Nanobody variants against an HTH cro/C1-type domain-containing protein

The target was an HTH cro/C1-type domain-containing protein from Enterobacterales, and the sequence used may represent one domain of it.

Target sequence: MKRSHDTVIINHRLINRQGNTVIGKRLRLARVNVGLTQAELGRQAGIDEESAGARVSQYEKETHAPDFKLVCRFAAVLDVPEAYFYAVDDDLATLILQYHRYKKNNPNSTLLITPQ

Starting nanobody: EVQLVESGGGLVQPGGSLTLSCAASGSSISTYYMAWYRQAPGKKRELVAGIFSNGIALYMDSVKGRFTISRDNAKNSVYLQMNSLRAEDTAVYYCAATDLRYGGSGEFYWGQGTLVTVSS

Backbone model:
């Protein structure tokens, strides 16, 4: 009996165990959603102004990876949970954003999830 | 791009029921997160219920057990069954959609809204 090392089925989705990353996709989509240029995002996240645009471009293309402290600063600027950038599953990423938006507008309430 | 048209709103007595419908066109909703929001006069628009393509549903706390969201991808439609209605449920209800393939950061599409009034 031989297990597949590269694919696991979780919640009816195939997941690549080699660790596909989505930080670039998530960063670009969140940045465009709030209307910031790459340079503006980088500057607001504390990257030196002269390199801010280039470094954000590299992170979005995934030629370089931001460290976690920088991801947290991006999250603060973009008003998304830092976990959003690491949610490979698009459904989970959507749920993370829906929860965040709900709690921001309803700080004393709970959002309830029901199984199928 | 998807267009959304809500229907089914109206005047109903407290404790009554209504079913809201949202017909989508322009794209299949099969890859979309679909939701109902509502906006009461003088208040911010708020999430009421949402439903993922796999049928998992979200509900705001105050409507759990009273409201049920459902989807029918074959009819390209989403429904909100509202039972045990209360005066505080009075609002304009909006259907909303976003393509799950963008992880929730994609464009949100909105209908024009349907008015629900709960009054004796």
């Amino acid at each position: 009996m031989k297990r597949s090392h590269d694919t696991v089925i979780i919640n009816h989705r195939l997941i690549n165990r080699q660790g596909n990353t989505v930080i670039g996709k998530r960063l670009r989509l969140a940045r465009v959603n709030v209307g910031l240029t790459q340079a503006e995002l980088g500057r607001q996240a504390g990257i030196d102004e002269e390199s801010a645009g280039a470094r954000v471009s590299q992170y979005e293309k995934e030629t370089h990876a931001p460290d976690f402290k920088l991801v947290c600063r991006f999250a603060a600027v973009l008003d998304v949970p830092e976990a959003y950038f690491y949610a490979v599953d698009d459904d989970l990423a959507t749920l993370i954003l829906q929860y965040h938006r709900y709690k921001k507008n309803n700080p004393n309430s709970t959002l309830l999830i029901t199984p199928q | 791009e998807v267009q959304l048209v809500e229907s089914g709103g109206g005047l109903v007595q407290p404790g009554g029921s209504l079913t809201l419908s949202c017909a989508a066109s322009g794209s299949s909703i099969s890859t979309y997160y679909m939701a109902w929001y509502r906006q009461a006069p003088g208040k911010k628009r708020e999430l009421v219920a949402g439903i993922f393509s796999n049928g998992i549903a979200l509900y705001m706390d105050s409507v759990k057990g009273r409201f049920t969201i459902s989807r029918d991808n074959a009819k390209n439609s989403v429904y909100l069954q509202m039972n045990s209605l209360r005066a505080e449920d009075t609002a304009v209800y909006y259907c909303a959609a976003t393509d799950l393939r963008y992880g929730g950061s994609g464009e949100f599409y909105w209908g024009q809204g349907t008015l629900v009034t709960v009054s004796s």

The site combined a helical surface, including target K25, L29, N33, Y84 and much of D90 to Y102, with a strand running from target L111 to T114. Numbering is sequential along each chain, with no antibody scheme, and every replacement was in the binder. All structures and effects on binding described here came from computation rather than experiment. Each variant was made from and compared with the baseline, the best design up to that point.

1. L58D scored below the starting design and was not kept. Binder L58, in CDR2, had rested against target L95, L111 and I113, a hydrophobic patch between helix and strand. The variant gave no reliable binding pose, but the cost of burying a charged carboxylate among those side chains was a likely explanation.

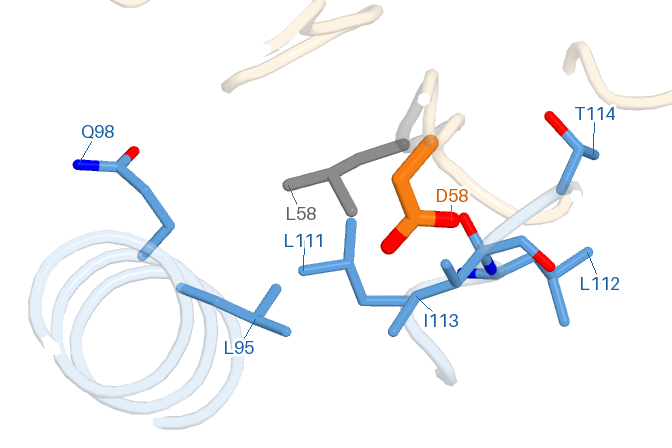
L58D laid onto the earlier pose, with the old side chain gray, the new one orange and target residues, including L95, L111 and I113, blue. The close-ups each come from a single predicted structure, whose polar contacts are dashed; the text goes by what most predictions agree on, which may be fewer bonds.

2. I56Q also fell below the baseline, which stayed unchanged. Binder I56, in CDR2, had only grazed target I113, T114 and Q116, and the glutamine variant could not be placed with confidence. Such light contacts did not explain the loss.

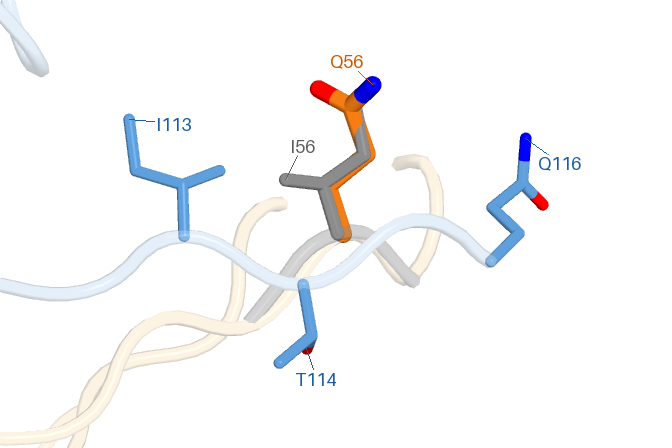
I56Q overlaid on the earlier pose beside target I113, T114 and Q116.

3. With Y102V, the design scored below the baseline, so tyrosine stayed. Binder Y102, in CDR3, had lain against target L29, and with valine the binding geometry became uncertain. Valine branches close to the backbone and restricts its conformation, which may have suited this part of the loop poorly.

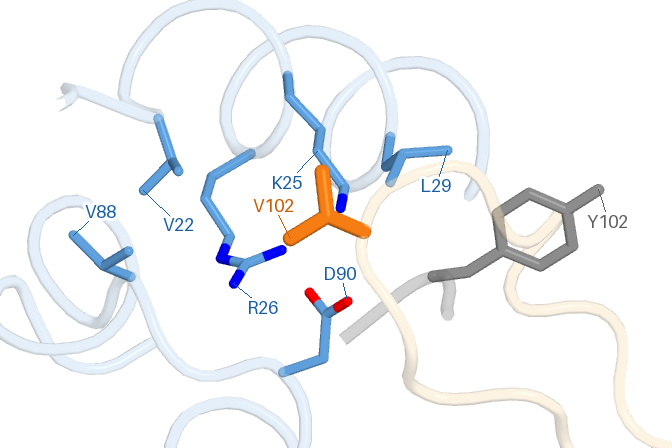
Y102V laid onto the earlier pose, with target residues including K25, R26, L29 and D90.

4. A57L scored above the starting design and became the baseline. Binder A57 had made a backbone-to-backbone hydrogen bond with target T114. Leucine preserved it and added packing against target P115 and Q116, so a longer nonpolar side chain plausibly fitted the end of the strand better. Elsewhere, binder N54 gained a hydrogen bond to target D91, while binder D61 lost its packing against target L112.

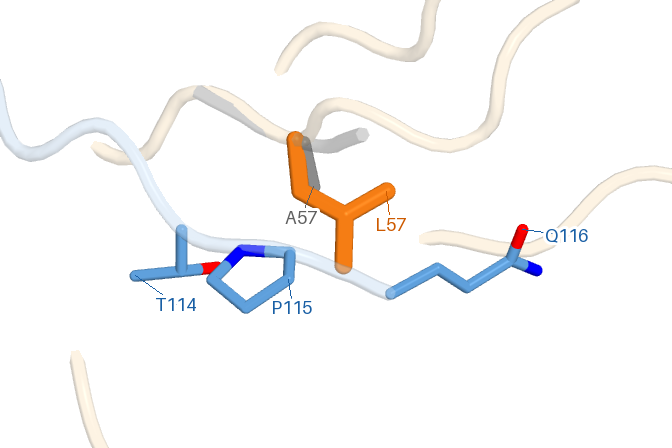
A57L beside target T114, P115 and Q116.

5. R101W came in far below the baseline and was dropped. Binder R101, in CDR3, had formed a backbone hydrogen bond to target K25, and no dependable pose emerged with tryptophan. A backbone bond does not itself require arginine, so the trouble may have been fitting a bulky, rigid indole ring into this position.

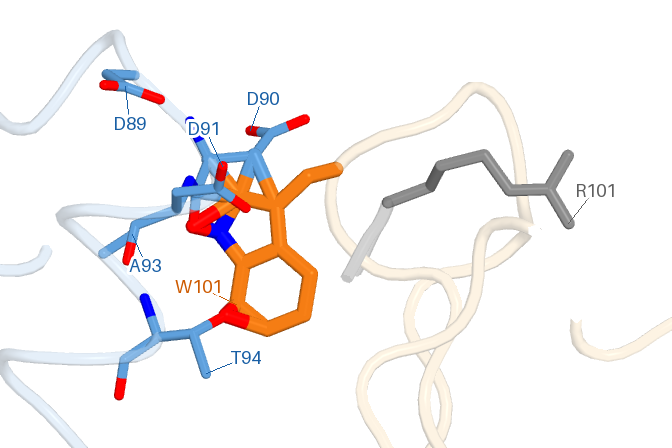
R101W with target D89, D90, D91, A93 and T94.

6. F52L scored above the baseline and was carried forward with A57L. Binder F52, in CDR2, had contacted target T94 and L95, whereas leucine sat against D91 and T94. Target D91 also gained a hydrogen bond from binder S53 and packing from binder N54, and binder Y102 formed a backbone hydrogen bond to target Y84. The smaller hydrophobic side chain may have let CDR2 settle more closely against the helix.

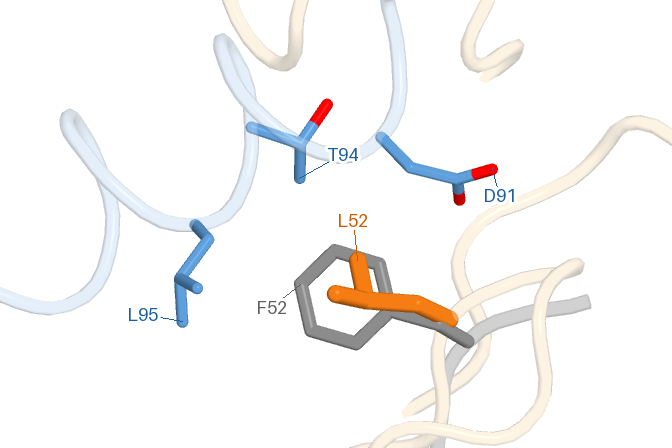
F52L next to target D91, T94 and L95.

7. At the same position, L52R scored far below the baseline, and leucine was retained. Binder L52 had fitted against target D91 and T94, but the arginine variant had no well-defined placement. Although a nearby aspartate could in principle offer a salt bridge, this spot probably lacked the room or the access to water that a long, charged side chain needs.

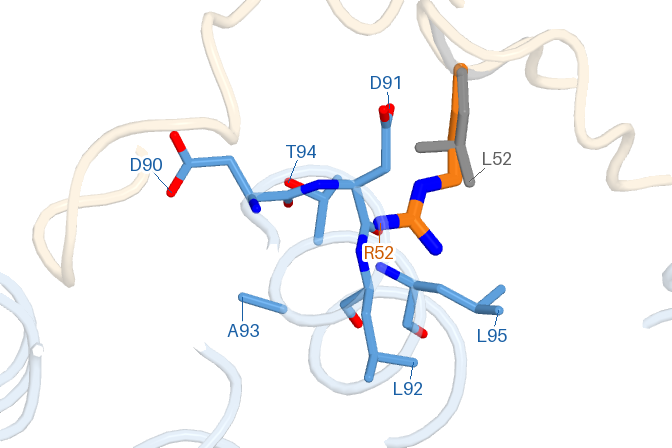
L52R superimposed on the earlier pose, with target D90 through L95.

8. R101K/Y102F scored about level with the baseline, and neither replacement was kept. Binder K101 only brushed target K25, L29 and D90, without the earlier backbone bond to K25. Binder F102 retained both the packing against target L29 and the backbone bond to target Y84, suggesting that the tyrosine hydroxyl was dispensable. Binder L57 and Y59 lost their packing against target T114, with no evident net cost.

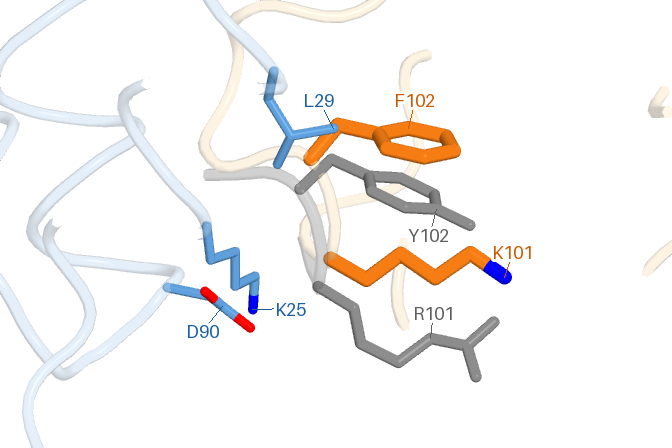
R101K/Y102F near target K25, L29 and D90.

9. L57M made no clear difference, leaving leucine in the baseline. Methionine maintained the backbone pairing with target T114 but lacked leucine's packing against T114 and Q116, and binder Y59 also stopped packing against target T114. Those particular contacts therefore did not explain leucine's advantage over alanine, and either of the larger nonpolar side chains appeared adequate.

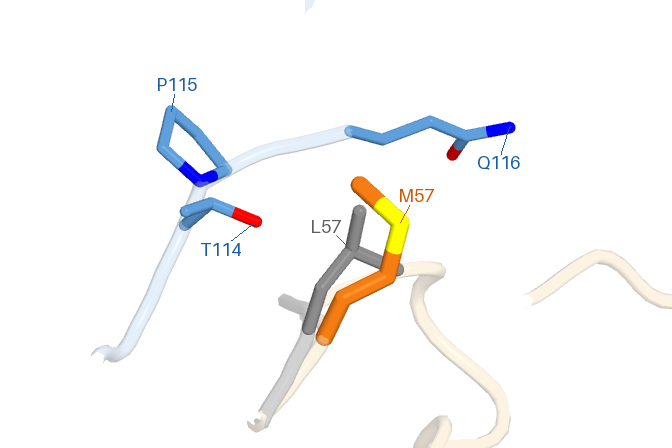
L57M alongside target T114, P115 and Q116.

10. The charge reversal R101E scored on a par with the baseline and was not adopted. Binder E101 made the same backbone hydrogen bond to target K25 as arginine had. Together with the lysine and tryptophan variants, this suggested that the position accepted flexible, polar side chains of either charge more readily than a large ring.

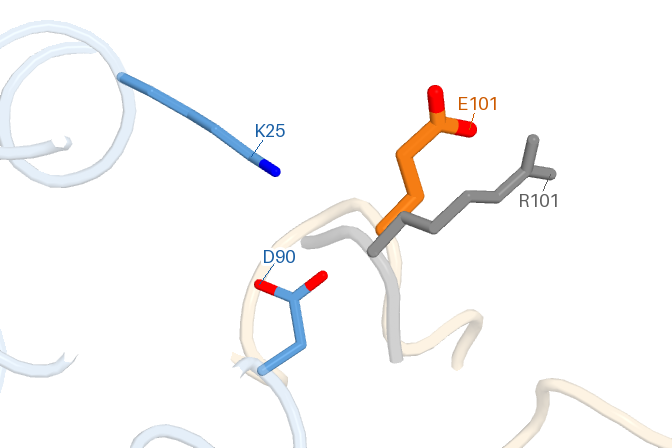
R101E with target K25 and D90.

11. S53Q/Y59I scored much like the baseline, which remained in place. Binder Q53 kept the backbone hydrogen bond to target D91 but lost the one from serine's side chain. Binder I59 kept the backbone pairing with target L112, while its packing shifted from target T114 to L112. Binder L58 lost contact with target I113. The surviving backbone bonds may explain why the pair was tolerated.

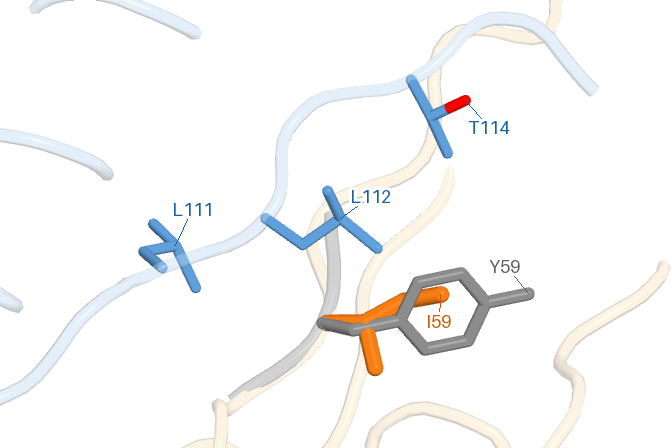
Y59I beside target L111, L112 and T114.

12. Y102Q landed neither clearly above nor below the baseline and was set aside. Glutamine made no persistent target contact, giving up tyrosine's packing against target L29 and its backbone bond to target Y84. New packing of binder L100, R101 and S105 against target A93, D90 and N33, respectively, may have compensated, although other packing against target D91 and T114 disappeared. Since an aromatic ring was not essential here, valine's earlier penalty more likely reflected its shape, though it arose on a different baseline.

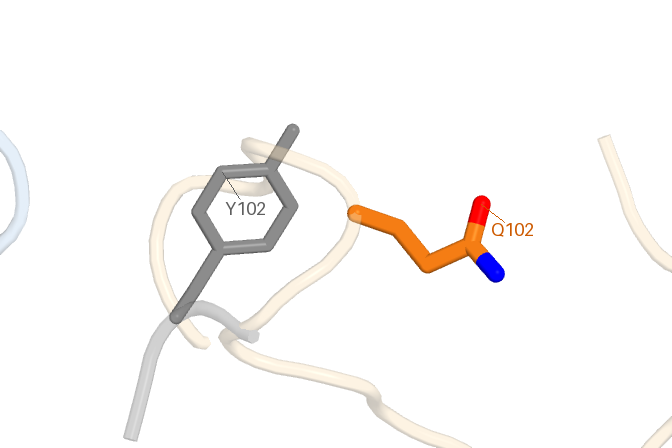
Y102Q with the old binder laid onto the new pose and no target residue close enough to draw.

13. L100I scored far above the baseline and was carried forward. In CDR3, binder I100 touched target D90, D91 and T94, just as leucine had, so its own partners did not explain the gain. Elsewhere, binder L52 gained packing against target L95, and binder N54 and G103 gained backbone hydrogen bonds to target D91 and Y84, respectively. Binder L57 and Y59 lost packing against target T114. Moving the side-chain branch nearer the backbone may have favored a better fit of both loops against the helices.

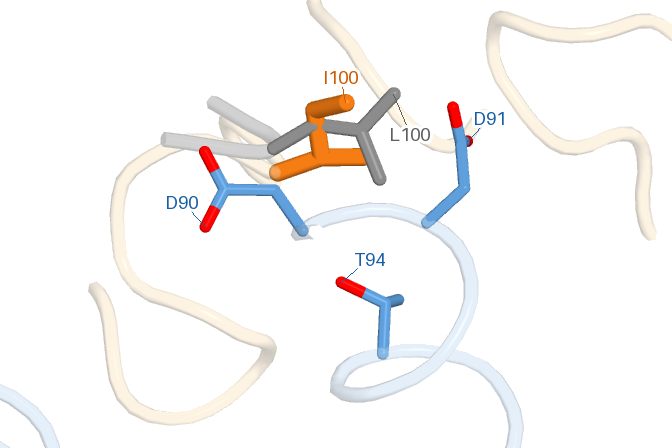
L100I against target D90, D91 and T94.

14. Y59R roughly matched the new baseline and was not retained. Both tyrosine and arginine paired with target L112 from backbone to backbone. As in the variant carrying isoleucine here, the position seemed to contribute mainly through its main chain, which is common when a binder lies along the edge of a strand.

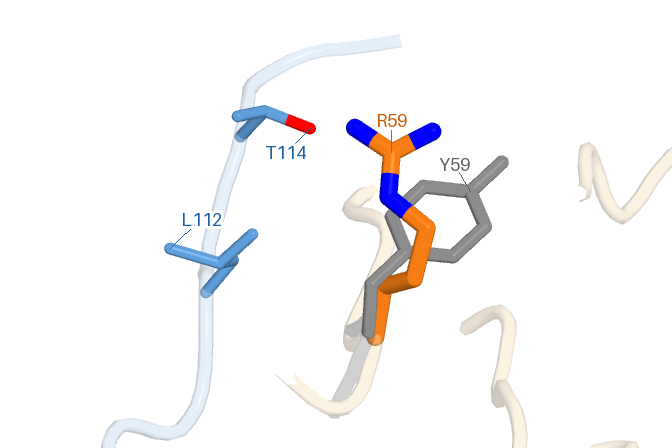
Y59R near target L112 and T114.

15. I100N scored below the baseline, so isoleucine stayed. Where binder I100 had packed against target D90, D91 and T94, asparagine hydrogen-bonded to D91 and T94 and packed only against T94. Binder S53 and N54 lost their backbone bonds to target D91, and binder L58 lost contact with target L111. The new polar bonds probably failed to repay these losses and the cost of stripping water from the amide.

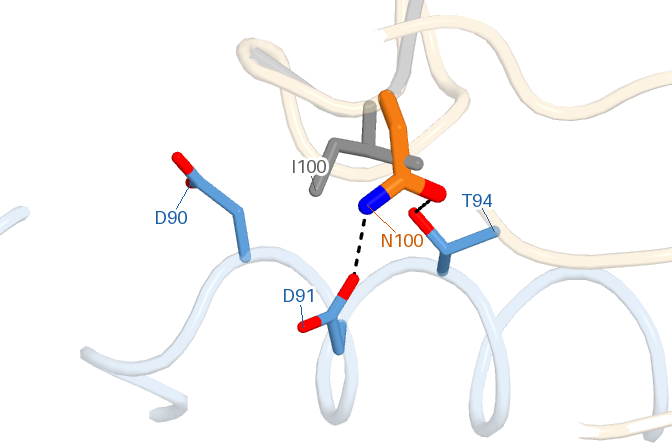
I100N with target D90, D91 and T94.

16. S105V/E107P scored above the baseline, and both replacements were kept. Binder S105 had touched target L29 and hydrogen-bonded to target Y84. Valine gave up that bond but nestled among target L29, A30, N33, Y84 and L97, with backbone hydrogen bonds to target N33 and R101. Binder G104 also gained a backbone bond to target Q98. Binder E107 had made no lasting contact, and proline only skimmed target N33. Valine may have filled a largely nonpolar pocket while proline stiffened the loop, but neither was tested alone, so the gain belonged to the pair.

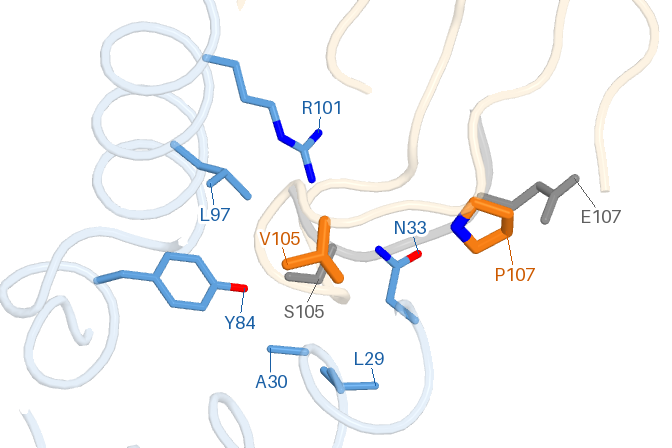
S105V/E107P with target L29, A30, N33, Y84, L97 and R101.

17. G104N dropped far below the baseline and was discarded. Binder G104 had made backbone hydrogen bonds to target Q98 and R101. Asparagine kept the latter, reached target Q98 with its side chain and packed against target T94. Binder L58 gained contact with target Q98, but binder V105 lost its backbone bond to target R101. Glycine allows backbone angles and close approaches that other residues resist, so the added side chain may have strained the loop despite its new contacts.

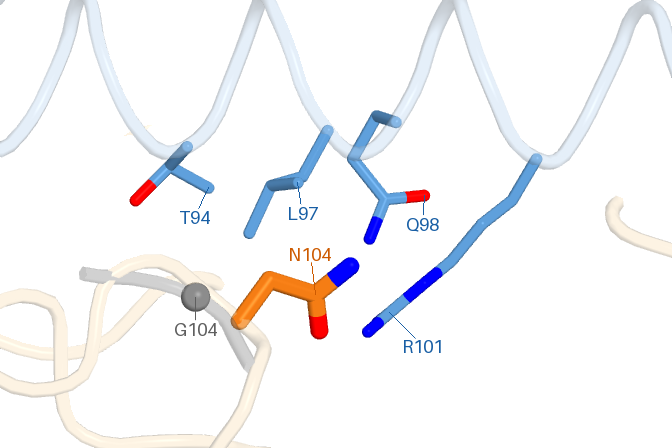
G104N among target T94, L97, Q98 and R101.

18. Y102M scored about the same as the baseline, and tyrosine remained. Methionine lay against target L29 much as the ring had, consistent with a fairly tolerant position where a flexible hydrophobic chain could stand in for an aromatic one.

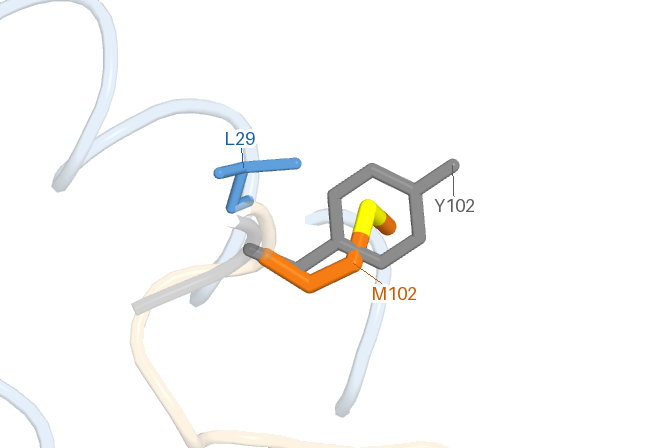
Y102M beside target L29.

The best design overall was variant 16, which carried F52L/A57L/L100I/S105V/E107P. It scored far above the starting nanobody, and its interface was predicted with confidence.

Final sequence: EVQLVESGGGLVQPGGSLTLSCAASGSSISTYYMAWYRQAPGKKRELVAGILSNGILLYMDSVKGRFTISRDNAKNSVYLQMNSLRAEDTAVYYCAATDIRYGGVGPFYWGQGTLVTVSS

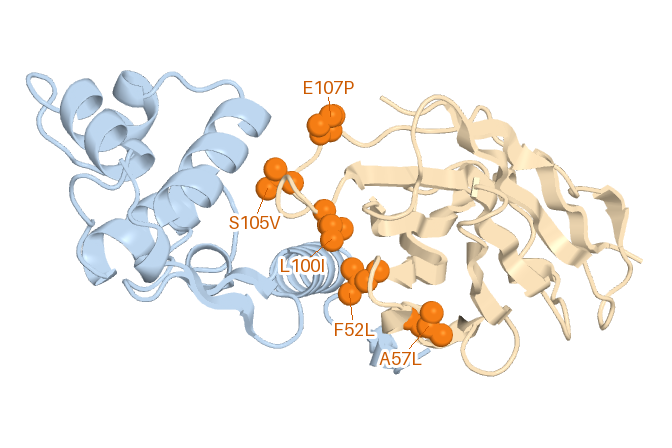
The whole final complex, with the target pale blue, the binder pale orange and the side chains that differ from the start shown as orange spheres.

For this target, the predictions favored a binder that paired with the strand through its backbone and met the helices with compact hydrophobic side chains. Binder residues 55, 57, 59 and 61 hydrogen-bonded to the backbone of target Q116, T114, L112 and T110, respectively. Along that stretch, binder position 57 did best with leucine or methionine, position 58 favored leucine over aspartate at a hydrophobic patch, and position 59 accepted varied side chains. Around target D91 and T94, the favored binder residues were L52 and I100. Binder V105, introduced together with P107, occupied the pocket by target L29, Y84 and L97, with glycine preferred just before it at 104.

The predictions disfavored arginine at binder position 52, glutamine at 56, aspartate at 58 and asparagine at 100 or 104, even where a polar group added hydrogen bonds. Binder positions 101 and 102 allowed more freedom: the first accepted flexible side chains of either charge but not tryptophan, and the second accepted aromatic or longer flexible side chains but not valine.